# Interface mutations in a minibinder against a SprT-like protein

The target was the SprT-like protein from Bacilli.

Target sequence: MNRFSKEEKQELTDEQLQQLVEAVSATSFGKKFQHKAYFNRRLKTTGGRYHLGSHNIDFNPKVFEIYGENELIKVIKHELCHYHLHIEGKGYQHKDVDFKTLLKQTGGSRYVRPLVEQKPQSYHQYQCEKCQTLILRKRKINTQRFVCGKCRGKLVELSTHK

Starting binder sequence: PNFSPQQMREIREVIEEIEEYDIYEPNTRRMLRRELRELGVSDEMIDFVIELMAEDDEVSEIMEIVRSGNLRLR

Predicted starting complex, target first:
Amino acid sequence: MNRFSKEEKQELTDEQLQQLVEAVSATSFGKKFQHKAYFNRRLKTTGGRYHLGSHNIDFNPKVFEIYGENELIKVIKHELCHYHLHIEGKGYQHKDVDFKTLLKQTGGSRYVRPLVEQKPQSYHQYQCEKCQTLILRKRKINTQRFVCGKCRGKLVELSTHK
Amino acid sequence: PNFSPQQMREIREVIEEIEEYDIYEPNTRRMLRRELRELGVSDEMIDFVIELMAEDDEVSEIMEIVRSGNLRLR
């Protein structure tokens, strides 16, 4: 069976997300979520981010769209671990015992399931004009901003034929 | 001068943690710099890592630059 709803059921509004985060915080943490939760379509591989300065949380909408509410709730729990621990002055990083303990207790996921499909890899090849070092990159680089790391020579993109 | 495989794993873990925060926030940038300095990454390379993360580069691409040193900012 396909786990996804039809397309009109694959979206939550930011307001619905806010309500869900508040409900999960109350039921799974026994604590009130007092900041903002919203979706951010610019997120690619991460399921969500906790903002250290504002205490807001943004989420990748693909978590819900691909995997549904149960996976989104696991990501919400993950971000709420950062949120509550950080505000309380406790160990809030993944390596900290406080975080690992709270994540296990609440049932959050350390890692989100894949959110991007593997695509064909195209590479851009560059060569330093001075030292002839070859550089491969998945993304095109701005040769006005980046130079050869070995000799600071100018980089020229090599074309892929046909 | 070169990082061991264990050092590279530790550097990768720092970068992966920071990706779960917002690299544009000053607190996030301070955390990244503090932790990478403790692992022996130079300030020049840290500045470059920040730039790559702000441009939304993949962790694997960032790690290759840290390992090889083959790209720098102008």

All structures were modelled rather than measured, so every effect on binding is a prediction.

## 1. E55→K

E55, in helix 3 of the binder, formed a salt bridge with target R145 and a backbone hydrogen bond to target R139. The prediction for E55→K was affinity-neutral, and the starting design was retained.

Lysine kept the backbone bond but lost the salt bridge. Elsewhere, binder Y21 gained contact with target Y92, and binder E20 lost its hydrogen bond to target H94. Tolerance of a charge reversal suggested that the ion pair at position 55 contributed little.

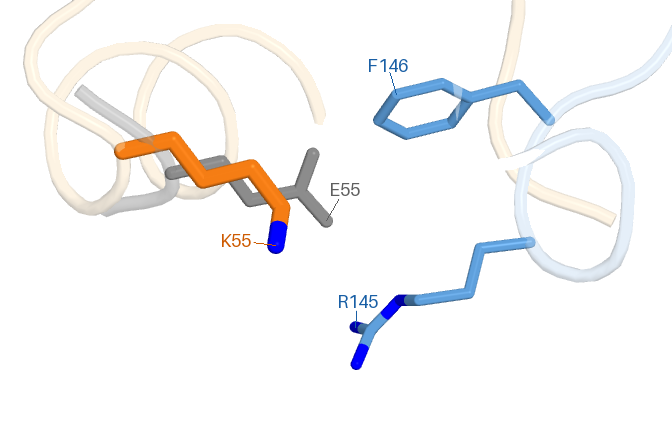
E55→K beside target R145 and F146, with the old side chain in gray, the new one in orange and target residues in blue. Only one of the repeated predictions is pictured each time, with dashes for its possible hydrogen bonds; the text goes by what most predictions agree on, which may be fewer bonds.

## 2. I65→V

Binder I65, in helix 4, only grazed target R137. The predicted binding of the I65→V variant paralleled that of the best design so far, and the mutation was not kept.

Valine made the same marginal contact. Shortening a branched hydrophobic side chain by one carbon probably removed little buried surface here.

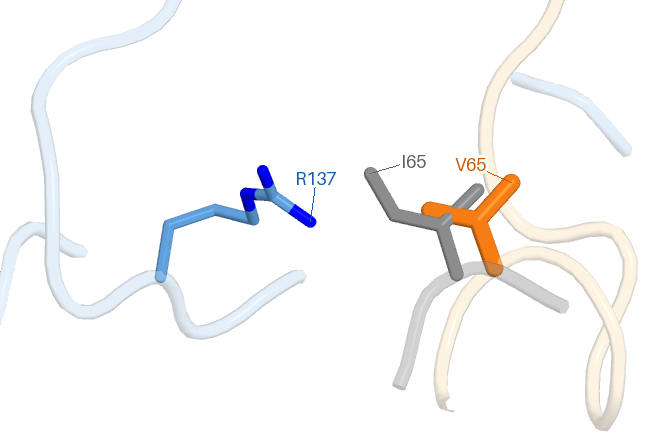
I65→V beside target R137.

## 3. E58→N + E61→Q + N70→V

Binder loop residue E58 formed a salt bridge with target K138. E61, in helix 4, lay against target R137 and K138, pairing with the arginine and hydrogen bonding to the lysine's backbone. Loop residue N70 touched target I135 and shared a backbone hydrogen bond with target G149. What the combination did to predicted binding was reduce it, and it was set aside.

N58 had no lasting contact and Q61 only brushed R137, whereas V70 preserved the asparagine's interactions. Removing negative charge opposite this basic stretch was the likeliest cause, although no mutation was tested alone.

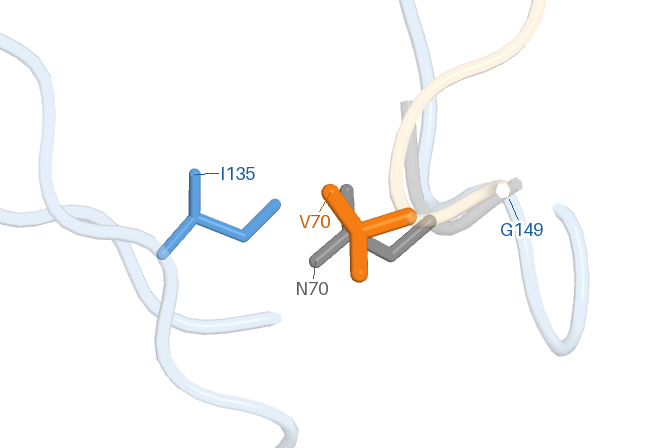
N70→V beside target I135 and G149.

## 4. E55→Q

This mutation neutralized the helix 3 glutamate that paired with target R145 and bonded through its backbone to target R139. E55→Q had essentially no effect on predicted binding and was not adopted.

Glutamine lost these interactions and only skimmed target R139 and F146. Together with the lysine variant, this implied that position 55 did not need an acid.

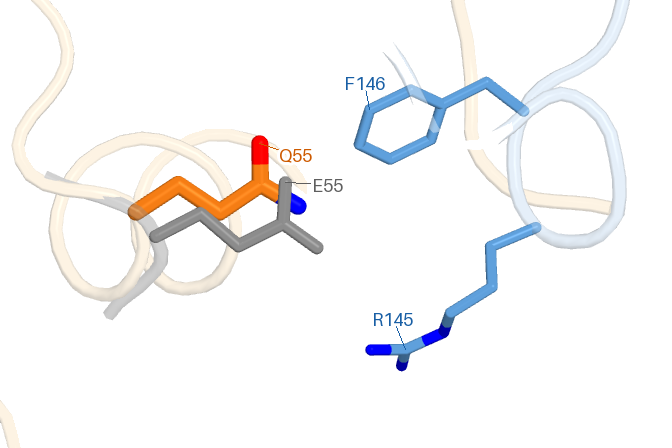
E55→Q beside target R145 and F146.

## 5. R74→K

The binder's C-terminal R74 shared a backbone hydrogen bond with target R145 and rested against that residue and target V147. R74→K was predicted to be affinity-neutral, so arginine stayed.

Lysine reproduced these contacts, while binder Y21 reached target Y92 and binder D56 lost its backbone bond to target R139. Either long side chain could presumably supply the packing, and the main-chain bond required no guanidinium group.

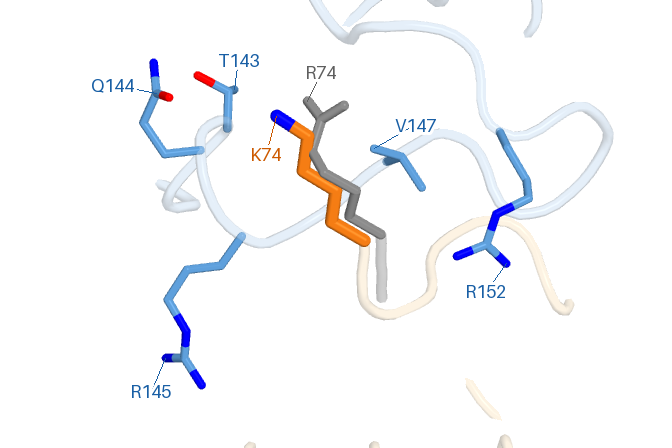
R74→K among target Q144, R145, V147 and R152.

## 6. E25→A + E44→K + R72→I

Binder loop residue E25 touched target H51 and hydrogen bonded to it and to the backbone of target L52 and G53. E44, in helix 3, paired with target R152. R72, in the binder's strand, bonded to the backbone of target V147 and G149 and lay against G149 and the like-charged R152. In predicted binding, the variant underperformed the best design so far and was dropped.

A25 made no stable contact, and K44 placed a positive charge near R152. I72 kept the V147 bond and nearby packing but lost the G149 bond. Losses elsewhere included the hydrogen bond from binder Y21 to target H82. Missing polar contacts and charge repulsion were both plausible causes, but their shares could not be separated.

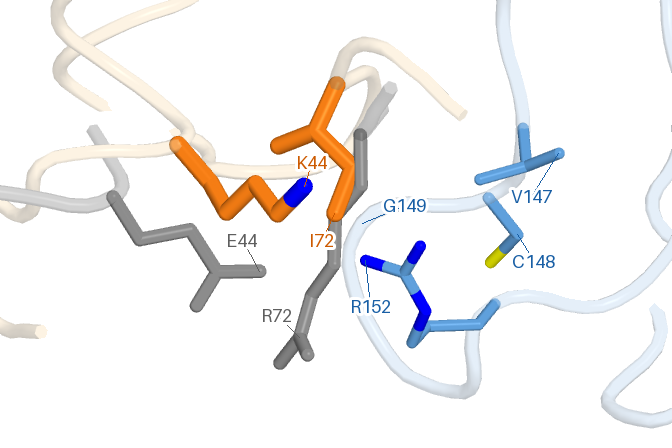
R72→I and E44→K near target V147, C148, G149 and R152.

## 7. D57→P

Binder D57, in the loop after helix 3, formed salt bridges with target R137 and R139. What D57→P did to modelled binding was essentially nothing, and it was not carried forward.

Proline gave up the bridges, making only glancing contact with target T45 and R139. Among other shifts, binder D56 gained hydrogen bonds to T45, and binder E16 met target Y111. Either the bridges were worth little or these adjustments compensated.

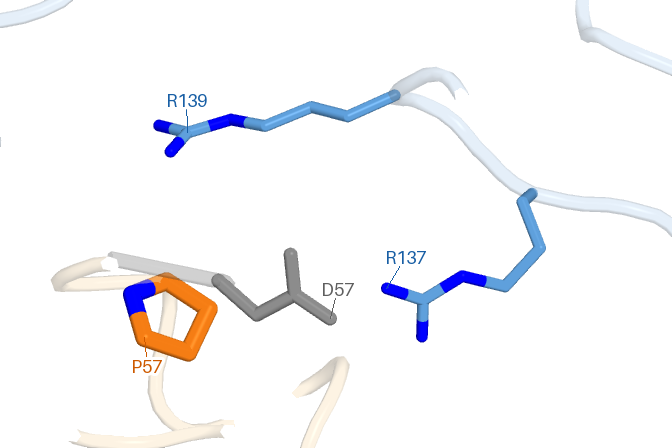
D57→P beside target R137 and R139.

## 8. E20→D

Binder E20, at the end of helix 1, hydrogen bonded to target H78 and H94, paired with target R110 and sat near the acidic target E79. Its backbone bonded to that of target Y50. E20→D improved predicted binding, and this candidate became the best design so far.

Aspartate lost the R110 salt bridge but kept the hydrogen bonds, added another to target H82 and nestled against H78, H82 and H94. Neighbouring binder Y21 gained contact with target Y92. Being one methylene shorter, aspartate probably held its carboxylate in a better position among the histidines, enough to outweigh the lost ion pair.

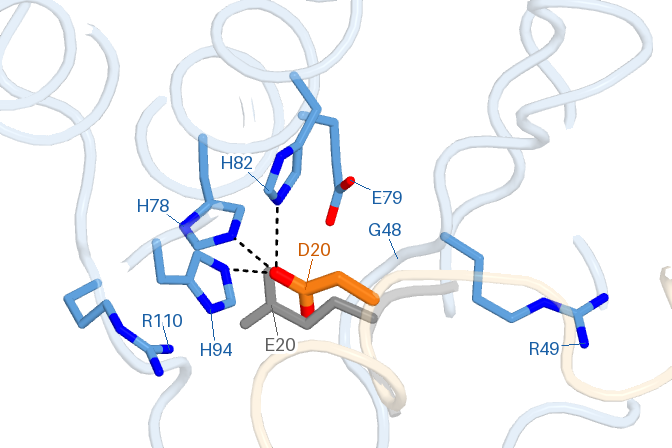
E20→D among target H78, E79, H82, H94 and R110.

## 9. E44→Q + D56→G + R72→M

In the design carrying D20, binder E44 paired with target R152, and loop residue D56 touched target K44 and hydrogen bonded to target K44 and T45. Binder R72 ran alongside target V147, G149 and R152. The prediction for the combination was affinity-neutral, and it was not kept.

Q44 merely approached R152, and G56 only grazed target R139. M72 retained the V147 backbone bond and contact with G149, while binder L71 gained contact with target F146. Removing the repulsion between R72 and R152 may have offset the lost salt bridge.

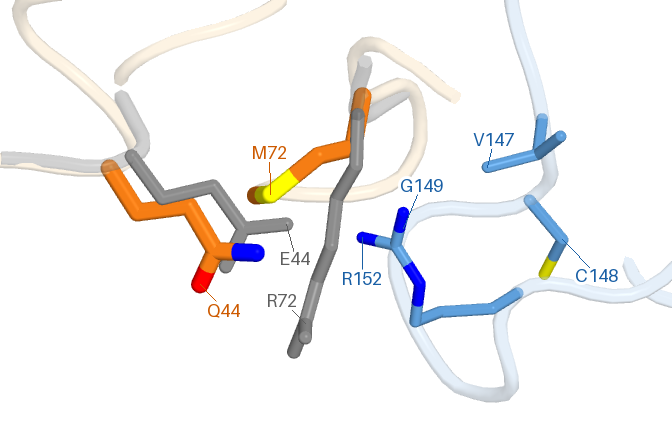
R72→M and E44→Q near target V147, C148, G149 and R152.

## 10. S68→T

Binder S68, in helix 4, had no persistent contact with the target. The computed binding of the S68→T variant matched that of the best design so far, and serine remained.

T68 made a backbone hydrogen bond to target K150 without evident benefit. The position was probably too peripheral for an extra methyl group to matter.

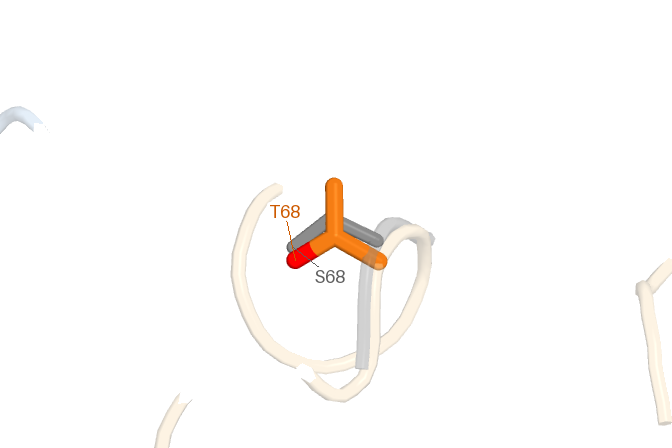
S68→T, with no target residue close enough to be drawn.

## 11. E35→Q

Binder E35, in helix 2, hydrogen bonded to target Q93 and formed a salt bridge with target K95. Relative to the best design so far, E35→Q did essentially nothing to predicted binding, and this candidate was set aside.

The amide kept the Q93 bond and lost the pairing with K95. The charge appeared dispensable, perhaps because the attraction barely repaid the cost of displacing water from the charged groups.

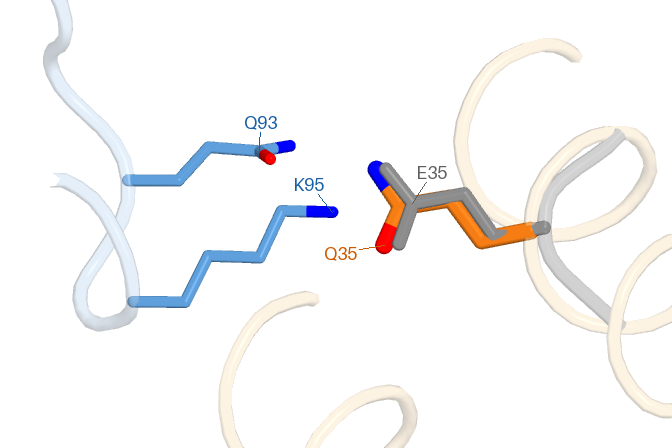
E35→Q beside target Q93 and K95.

## 12. Y21→Q + N70→S + L71→W

Binder Y21, in the loop after helix 1, lay among target Y50, L52, H82 and Y92 and hydrogen bonded to H82. Binder N70 contacted target I135 and G149, and strand residue L71 rested on target I135, R137 and I141. Together, the mutations greatly weakened predicted binding and were discarded.

The variant could not be placed reliably on the target, so its contacts were unknown. Loss of the aromatic ring at position 21 or crowding by tryptophan at position 71 could have been responsible, but neither was isolated.

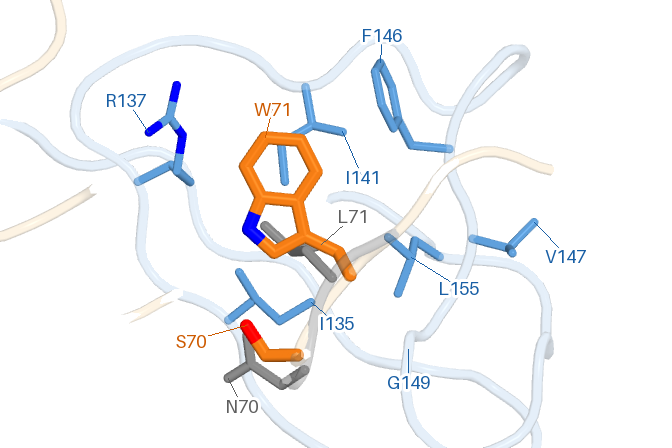
L71→W and N70→S with target I135, R137, I141, F146 and G149.

## 13. N27→E

Binder N27, early in helix 2, made only slight contact with target L52. N27→E was computed to be affinity-neutral, leaving the best design so far unchanged.

Glutamate settled against L52, probably through its longer aliphatic stem, while binder E25 lost its hydrogen bond to target H51. A small gain and a small loss may have cancelled.

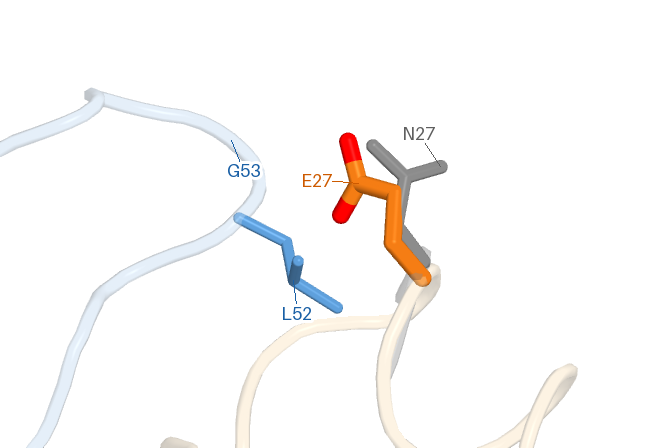
N27→E beside target L52 and G53.

## 14. E16→S + D20→Y + N70→S

Binder E16, in helix 1, paired with target R110 and both touched and hydrogen bonded to target Y111. Binder D20 engaged the target's histidine cluster, and N70 contacted target I135 and G149. The variant's predicted binding fell far below that of the best design so far, and it was rejected.

S16 lost steady contact, and S70 kept only the G149 backbone bond. Y20 retained the backbone bond to target Y50 and leaned on target H78 and H94, but no longer hydrogen bonded to the histidines. A bulky neutral ring probably suited this site poorly, given its preference for a short acid, although the other mutations may have contributed.

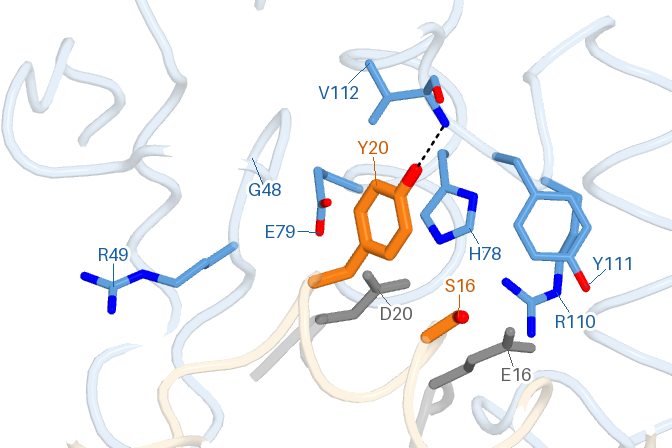
D20→Y and E16→S near target H78, E79, R110 and Y111.

## 15. F48→M

Binder F48, in helix 3, lay against target F146. What F48→M did to expected binding was negligible, and phenylalanine was retained.

Methionine also contacted F146, now joined by binder L71, while binder I65 lost its packing against target R137. The patch seemed to accept a flexible hydrophobic partner as readily as an aromatic one.

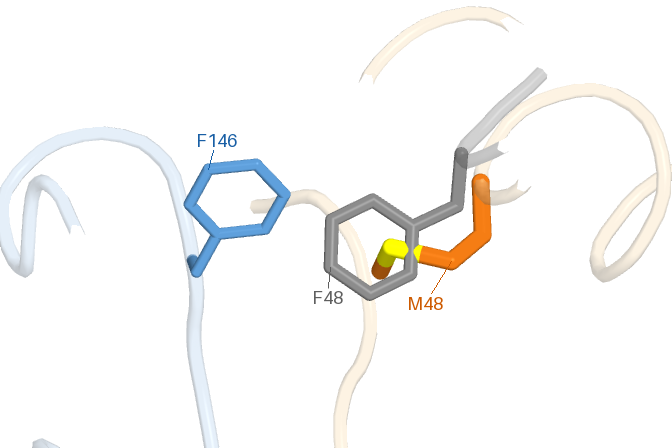
F48→M beside target F146.

## 16. N27→E + E35→Q + D56→G

Binder N27 grazed target L52, E35 engaged target Q93 and K95, and D56 hydrogen bonded to target K44 and T45. The combination improved predicted binding, and all three mutations joined D20 in the best design so far.

E27 rested on L52, Q35 kept the Q93 bond, and G56 only brushed target R139. Binder L71 gained contact with target F146. Binder E16 lost its polar links to target R110 and Y111, and D20 sat less closely against target H82.

The contacts did not readily explain the gain. N27→E and E35→Q had each been neutral alone, and D56→G had belonged to a neutral combination. Small benefits in packing and loop flexibility may have accumulated, but no single mutation could be credited.

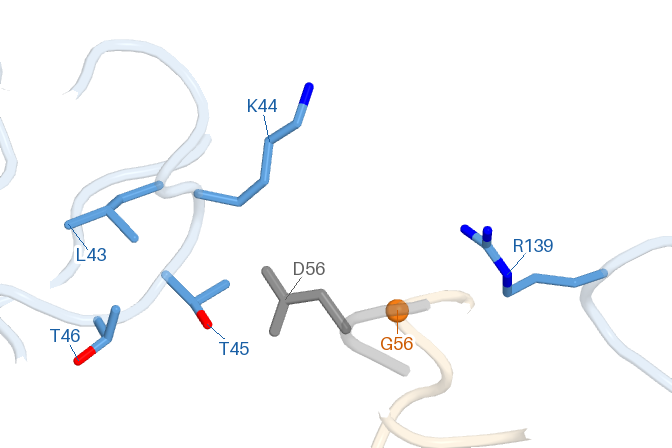
D56→G near target K44, T45, T46 and R139.

## 17. T28→V

Binder T28, in helix 2, scarcely reached target L52. The prediction for T28→V was affinity-enhancing, and the mutation was carried forward.

Valine packed against L52, while binder Y21 eased away from target H82 but kept its hydrogen bond. Valine resembles threonine in shape, with a methyl group in place of the hydroxyl. The benefit therefore probably came from presenting a fully nonpolar surface to the leucine.

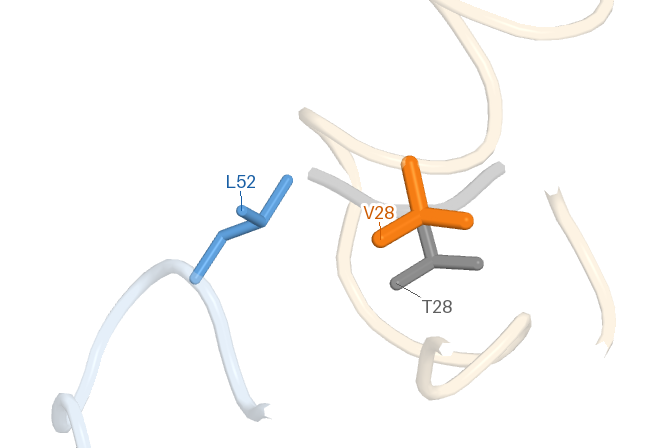
T28→V beside target L52.

## 18. E17→L + D22→N + E51→P

Binder E17, in helix 1, lay against target Q93 and H94 and hydrogen bonded to the side chain and backbone of H94. Loop residue D22 touched target R49 and H51, forming a salt bridge with R49, and E51 in helix 3 paired with target R145. In modelled binding, the variant greatly underperformed the best design so far and was not kept.

L17 only skimmed Q93, N22 kept its packing without the salt bridge, and P51 had no stable contact. Binder E19 gained a backbone bond to target T46. The lost polar interactions probably added up, and proline may also have distorted helix 3, but the individual effects remained unresolved.

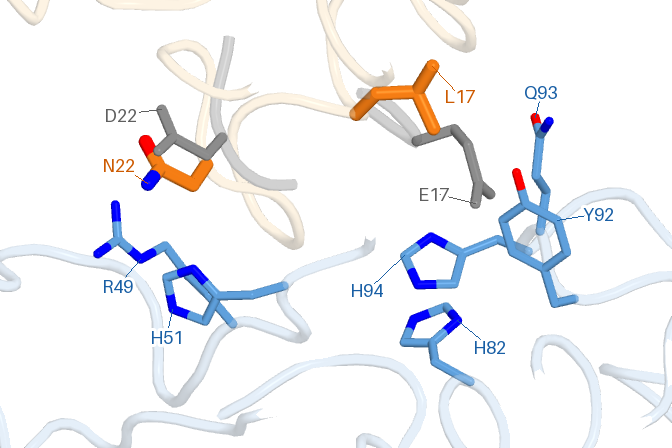
D22→N and E17→L near target R49, H51, Q93 and H94.

## The best design and the target's preferences

The best design overall was candidate 17, carrying E20→D + N27→E + T28→V + E35→Q + D56→G. Its predicted binding was far better than that of the starting design, and its interface was modelled with confidence.

Final binder sequence: PNFSPQQMREIREVIEEIEDYDIYEPEVRRMLRRQLRELGVSDEMIDFVIELMAEGDEVSEIMEIVRSGNLRLR

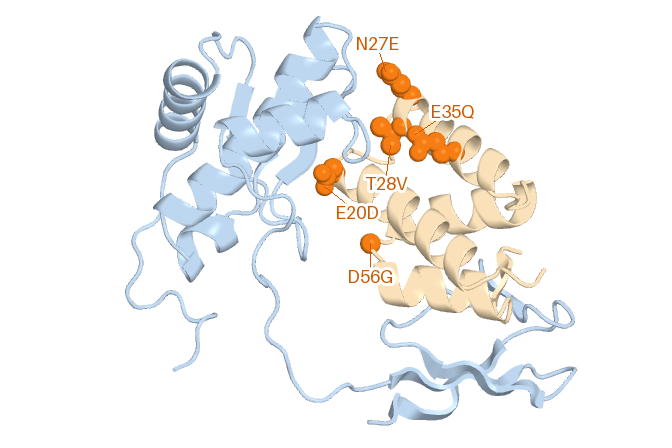
The final complex, with the target in pale blue, the binder in pale orange and side chains that differ from the start as orange spheres.

The predictions most clearly favored a short acid at binder position 20, facing target H78, H82 and H94, and a small nonpolar side chain at position 28, against target L52. Each preference was established by a single mutation. Binder E27, Q35 and G56 were favored only as a set.

Evidence from combined mutations, which was less direct, supported keeping tyrosine at binder position 21 and acids at 17, 22 and 25, opposite target H94, R49 and H51 respectively. It likewise supported acids at 51, 58 and 61, opposite target R145, K138 and R137. Binder residues 70 to 74 paired through their backbone with target R145, V147 and G149, while hydrophobic side chains at binder positions 48, 52, 71 and 73 gathered around target F146.

Not every salt bridge mattered, since those at binder positions 35, 55 and 57 could each be removed at little predicted cost. The changes to avoid were those found in the disfavored combinations: bulky aromatics at 20 or 71, loss of the ring at 21, proline within helix 3, a positive charge at 44, and joint removal of the acids at 58 and 61 or at 17, 22 and 51.